The target is a bacterial DUF6972 domain-containing protein.

Target sequence: MAYELKHIPKSIEGTPAAERLITREGAAHVFPDMATLARVENAIFEGGQFTGAIVRGGTVTERFGMMFKTPIGYRIAADGSRIPLYYGEAKISANGPYHVMPRIGPAR

Starting nanobody, numbered sequentially along the chain, as is the target: QVQLAESGGGLVQPGGSLRLSCSASGGFNFKYYMGWYRQAPGKQRELVASILNRTNPITNYADSVKGRFTISRDNVEKRVYLEMNNLKPEDTAVYYCNAKGSLGQYWGQGTQVTVSS

Every structure and every effect on binding described here comes from computation, not experiment.

The first design, S50G+S102K, is predicted to bind more weakly than the starting baseline. In the binder's CDR2, S50 hydrogen-bonds to target E62, while S102 in CDR3 uses its backbone to bond to target E41. Glycine removes the hydroxyl from the first site, and lysine adds a long, charged chain at the second. The variant cannot be placed reliably on the target, and either replacement could be responsible.

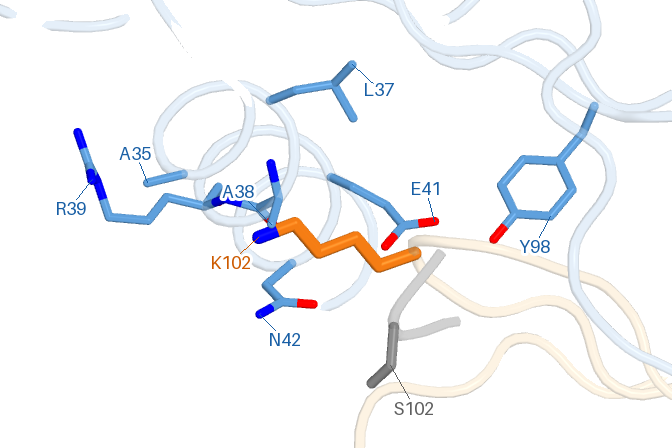
S102K laid onto the baseline pose near target L37, E41 and Y98, with the old side chain gray, the new one orange and target residues blue. Dashes in these pictures mark polar contacts in a single prediction; a bond that most other predictions lack is treated as absent in the text.

The modelled grip of the Y33W variant loosens. Binder Y33, in CDR1, both rests against target E62 and I92 and hydrogen-bonds to E62. Tryptophan is still aromatic, but it is larger and lacks the hydroxyl. No dependable pose emerges, suggesting that the site needs tyrosine's particular shape and polar tip.

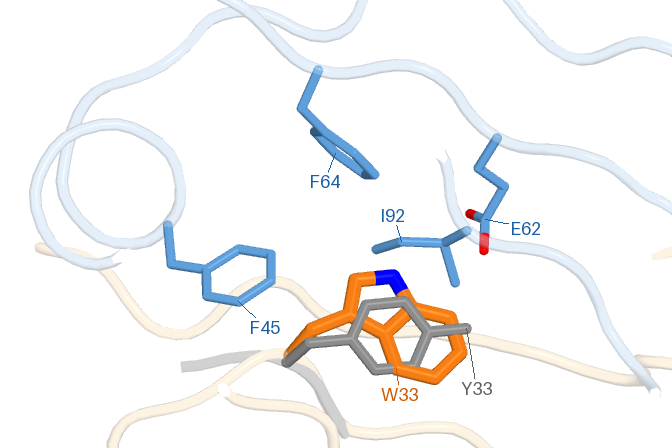
Y33W overlaid on the baseline pose beside target F45, E62, F64 and I92.

As far as predicted binding goes, L52K is detrimental. The CDR2 leucine lies against two target phenylalanines, F45 on a helix and F64 on a strand. These rings offer little to compensate a charged group for the water it would shed, which may be why the lysine variant finds no convincing placement.

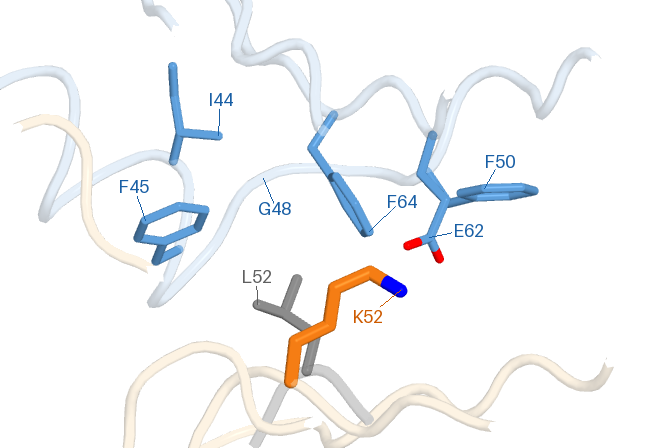
L52K superimposed on the baseline pose near target F45, F50 and F64.

With G104A, the binder is expected to hold the target more firmly. This CDR3 position makes the same backbone hydrogen bond to target Y98 before and after, so the contacts do not explain the gain. Alanine may steady the loop by allowing fewer conformations than glycine. G104A enters the baseline.

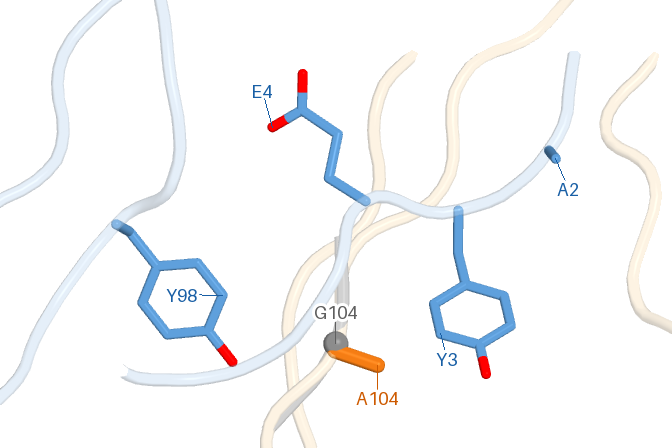
G104A with target A2, Y3, E4 and Y98.

Against this baseline, L52I is computed to be weaker. Isoleucine still touches target F45 and F64, but the pose shifts. Binder Y33 loses both its hydrogen bond and its packing with target E62, and binder K31 loses a salt bridge to target E46. New contacts, including binder I58 against target F64, do not appear to compensate. Isoleucine branches closer to the backbone than leucine, and that may be enough to reseat the binder.

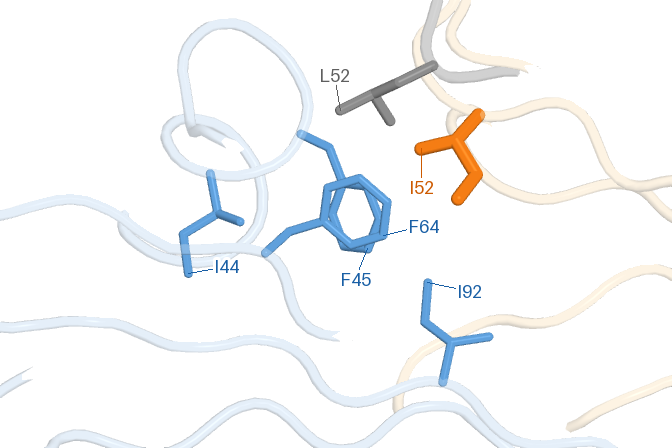
L52I among target I44, F45, F64 and I92.

The predicted grip of Y32R+S102R also slackens. In CDR1, R32 keeps the tyrosine's contact with target F45 and adds a salt bridge to E41 and hydrogen bonds to N42 and the E41 backbone. Where binder S102 only grazed the target, R102 reaches L37 and Y98 and forms another salt bridge to E41. Yet the pose moves, breaking the bonds from binder K31, R45 and R54 to target E46, N95 and G48, respectively, while others form along CDR3. Attractive local charge pairs may come at the cost of the wider fit.

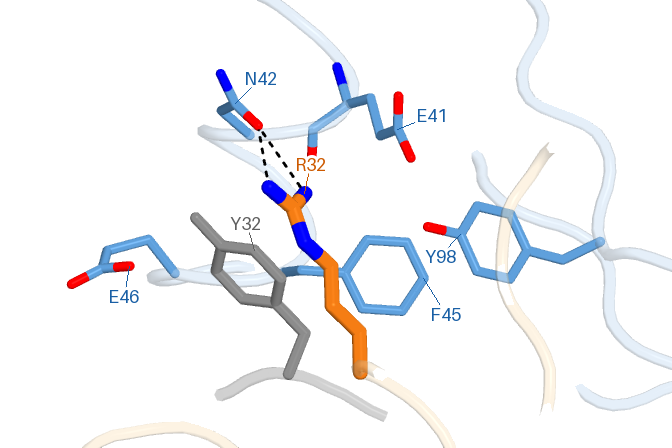
Y32R beside target E41, N42, F45 and E46.

For modelled binding, K100R is highly detrimental. The CDR3 lysine packs against target I92 and Y98, as its hydrocarbon stem allows it to do. Arginine preserves the charge but ends in a broad, flat group, and the variant has no trustworthy pose. Shape probably matters more than charge here.

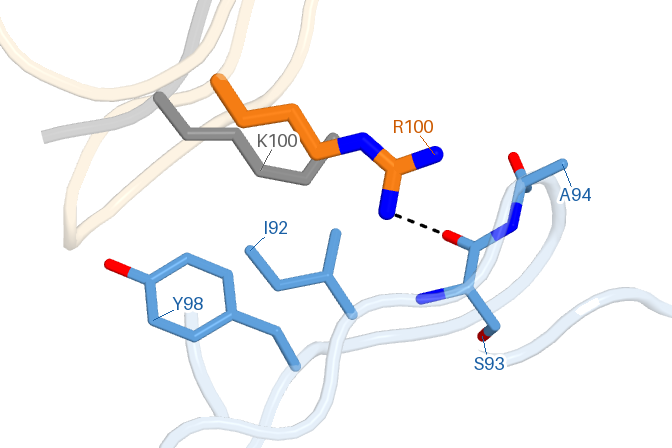
K100R near target I92, S93, A94 and Y98.

With Y32Q+K100I, the binder is predicted to hold on more firmly. Binder Q32 stays against target F45 and adds a hydrogen bond to N42. Binder I100 retains target I92 and Y98 and also reaches F45, placing a nonpolar side chain among largely nonpolar neighbours. Further along CDR3, Q105 gains a backbone pairing with target Y3 and Y106 meets target A2. Some bonds disappear, including the salt bridge from binder K31 to target E46. Both replacements join the baseline, though their contributions cannot be separated.

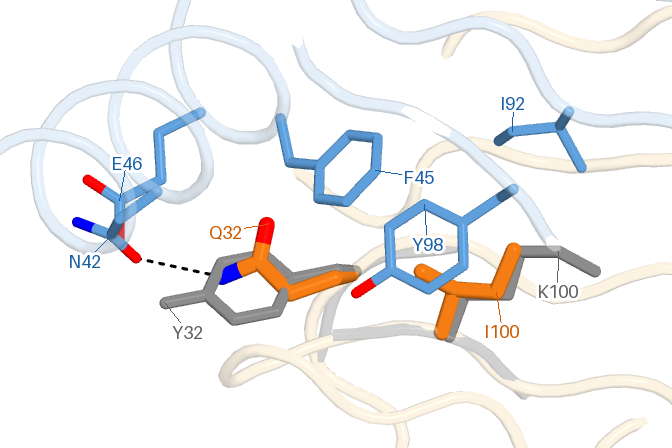
K100I and Y32Q with target N42, F45, I92 and Y98.

Compared with that baseline, I100W is far weaker in the prediction, and its pose is uncertain. The binder's isoleucine sits between target F45, I92 and Y98. Tryptophan is hydrophobic too, but its rigid double ring is probably too large for the space.

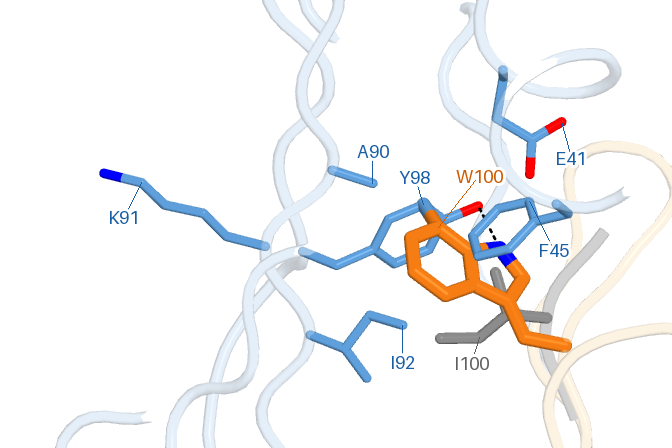
I100W amid target F45, K91, I92 and Y98.

The computed grip of Y33D+S102N loosens sharply, leaving no reliable pose. Binder Y33 had been touching target E62, F64 and I92. Aspartate removes that ring and brings a negative charge toward E62, a plausible source of trouble. Asparagine could also disturb the backbone bond from binder position 102 to target E41, so the cause remains open.

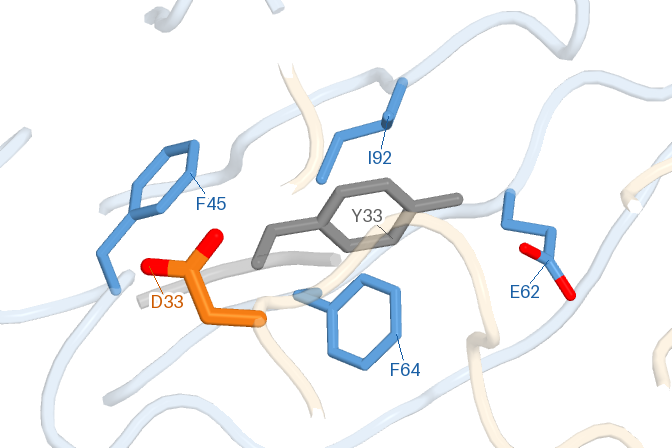
Y33D near target F45, E62, F64 and I92.

Where predicted binding is concerned, L103Y is very damaging. The CDR3 leucine lies on the target helix at L37, A38 and E41, and its backbone bonds to E41. Tyrosine gives up L37 for target L5 and switches its backbone bond to target Y98. Binder S102 also loses its bond to E41, and framework R45 loses those to target A94 and N95. The larger ring seems to pull the loop out of its preferred arrangement.

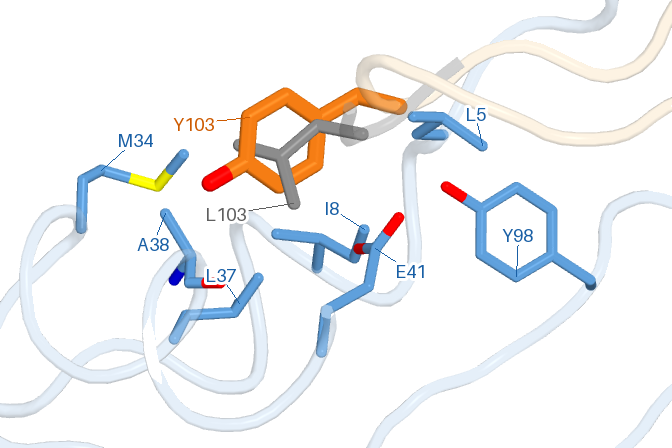
L103Y among target L5, L37, A38, E41 and Y98.

With R54H+G101H, the binder is expected to hold the target less firmly. In CDR2, R54 touches target E46 and G47 and hydrogen-bonds to the G48 backbone, whereas the shorter histidine keeps only G47. In CDR3, G101 merely brushes target E41, and H101 finds no lasting partner. The backbone bonds from binder S102 to target E41 and from binder Q105 to target Y3 go too. Arginine's lost reach may matter, but neither replacement is tested alone.

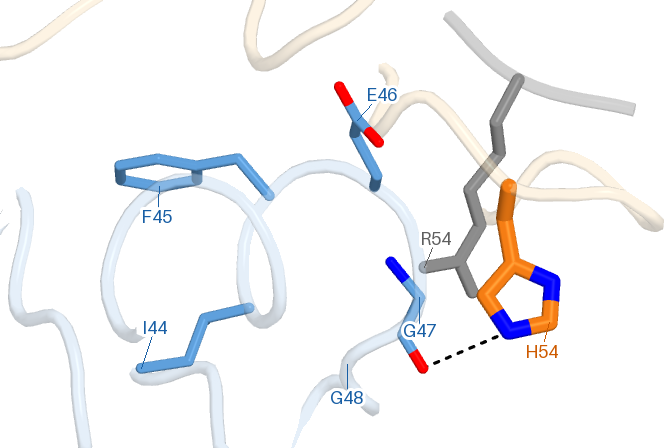
R54H beside target F45, E46, G47 and G48.

Relative to the baseline, I58V is predicted to be about equivalent. Shortening this CDR2 side chain by one carbon nearly removes its contact with target F50. Meanwhile binder Y33 gains packing on target F45, and binder R54 bonds to that residue's backbone. The F50 contact may be minor, or these gains may offset it. The baseline keeps I58.

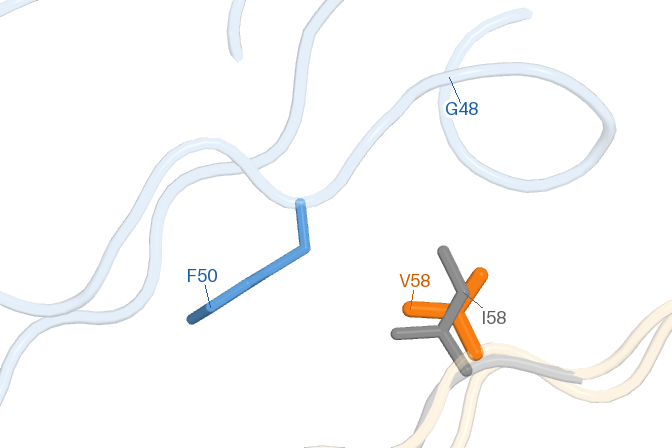
I58V next to target G48 and F50.

The modelled grip of I100L loosens greatly. Leucine touches the same target residues, F45, I92 and Y98, but binder R45 loses its bond to the target A94 backbone and binder S102 its bond to target E41. The packing partners alone do not explain so large a drop. Isoleucine's branching may help set the shape of CDR3 in a way its isomer cannot.

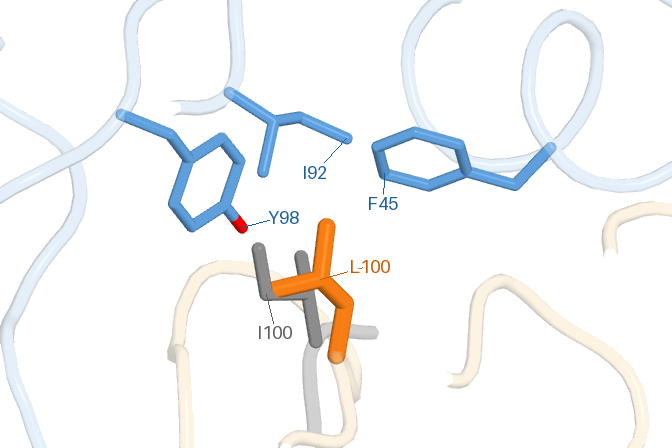
I100L between target F45, I92 and Y98.

For computed binding, S50I+L103W is severely detrimental, and no credible pose results. Isoleucine at binder position 50 cannot supply serine's hydrogen bond to target E62. Tryptophan at 103 puts a large ring where leucine fitted against target L37, A38 and E41. Crowding would be consistent with L103Y, but either replacement could account for the loss.

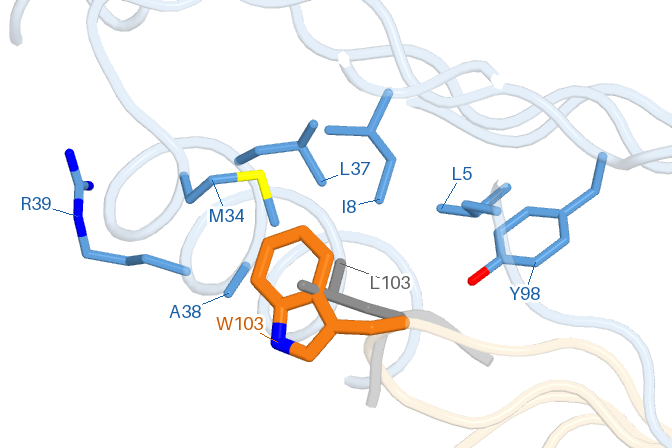
L103W laid onto the baseline pose near target L5, M34, L37 and A38.

With L103G, the binder's predicted hold is less firm. Stripped of its side chain, the position only skims target L5, E41 and Y98. The neighbouring binder residues S102 and A104 lose their backbone bonds to target E41 and Y98, although binder R45 and W107 now rest on target A94. Taken with the aromatic variants, this suggests that a medium-sized aliphatic side chain anchors the loop best.

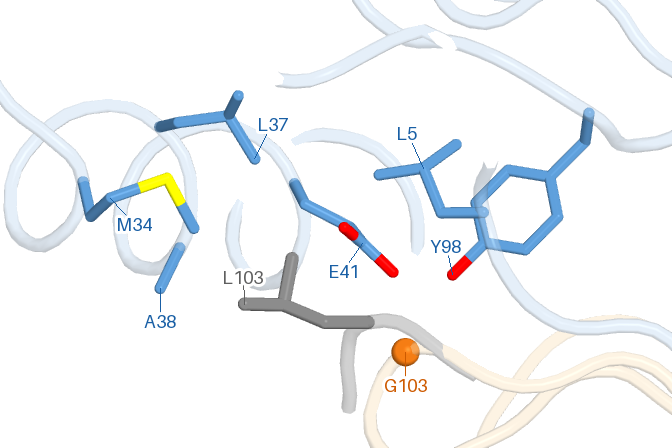
L103G with target L5, L37, A38, E41 and Y98.

Set against the baseline, K31L is computed to be stronger. Neither side chain at this CDR1 position makes steady contact with the target, the lysine's salt bridge having already gone. Elsewhere, binder R54 gains hydrogen bonds to the backbone of target I44 and F45, while binder I58 leaves target F50. The benefit appears indirect, and the contacts do not reveal how it arises. K31L is carried forward.

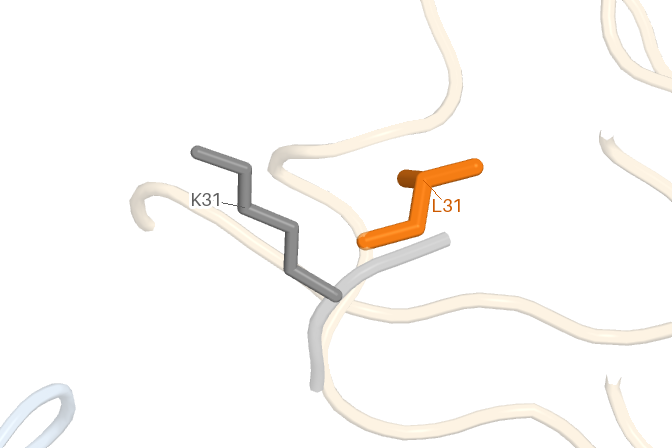
K31L, with no target residue close enough to be drawn.

The expected grip of Y33T loosens drastically, and the variant cannot be positioned with confidence. Binder Y33 now packs against target F45, E62, F64 and I92 while hydrogen-bonding to E62. Threonine retains a hydroxyl, but on a side chain probably too short to reach that partner or cover the hydrophobic surface.

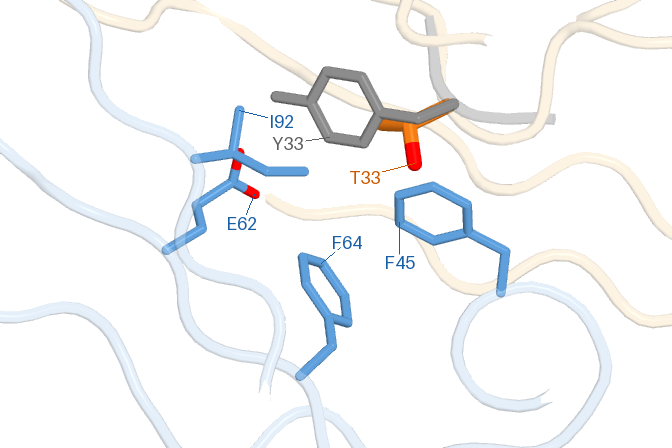
Y33T overlaid on the baseline pose near target F45, E62, F64 and I92.

As for predicted binding, Q32E+N98Y is strongly detrimental and gives no dependable pose. Binder Q32 hydrogen-bonds to target N42 and lies on F45. Glutamate cannot donate a hydrogen bond, and it adds negative charge near a helix carrying target E41 and E46. Binder N98, in CDR3, makes only glancing contact with target I92, but a tyrosine there could crowd the interface. The two effects cannot be disentangled.

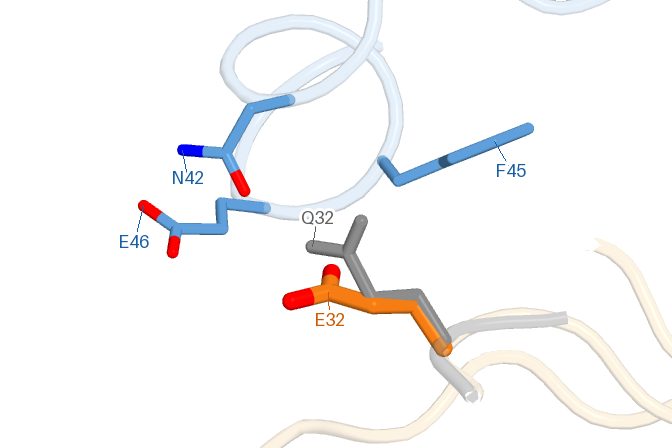
Q32E superimposed on the baseline pose beside target N42, F45 and E46.

The best design overall combines K31L+Y32Q+K100I+G104A. It is predicted to bind far better than the starting nanobody, with a confidently modelled interface.

Final sequence: QVQLAESGGGLVQPGGSLRLSCSASGGFNFLQYMGWYRQAPGKQRELVASILNRTNPITNYADSVKGRFTISRDNVEKRVYLEMNNLKPEDTAVYYCNAIGSLAQYWGQGTQVTVSS

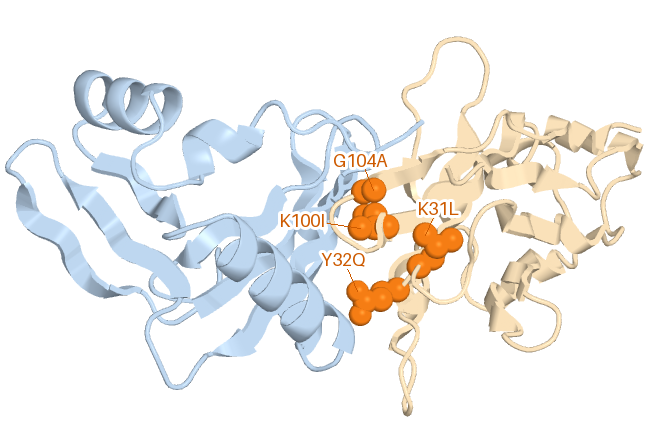
The whole final complex, with the target pale blue, the binder pale orange and the side chains that differ from the start as orange spheres.

The predictions favor a binder that covers target F45, F64, I92 and Y98 with closely fitting side chains: tyrosine at binder position 33, leucine at 52 and isoleucine at 100. Leucine at 103 suits the target helix around L37 and A38. Alanine at 104 and leucine at 31 also help in the models, apparently indirectly.

Around this core, the favored design supplies hydrogen bonds. Binder Y33, S50 and N60 converge on target E62, neutral Q32 meets target N42, and the long R54 reaches the backbone of target I44, F45 and G48. Framework R45 holds the target loop at A94 and N95, while the CDR3 backbone bonds to target E41, Y3 and M1.

The predictions disfavor larger rings at binder positions 33, 100 and 103, short side chains at 33 and 103, and a charge at 52. Extra salt bridges offer no assured gain if the pose moves. Even exchanging leucine and isoleucine is costly at 52 and 100, so this target appears to ask for the right shape as well as hydrophobicity.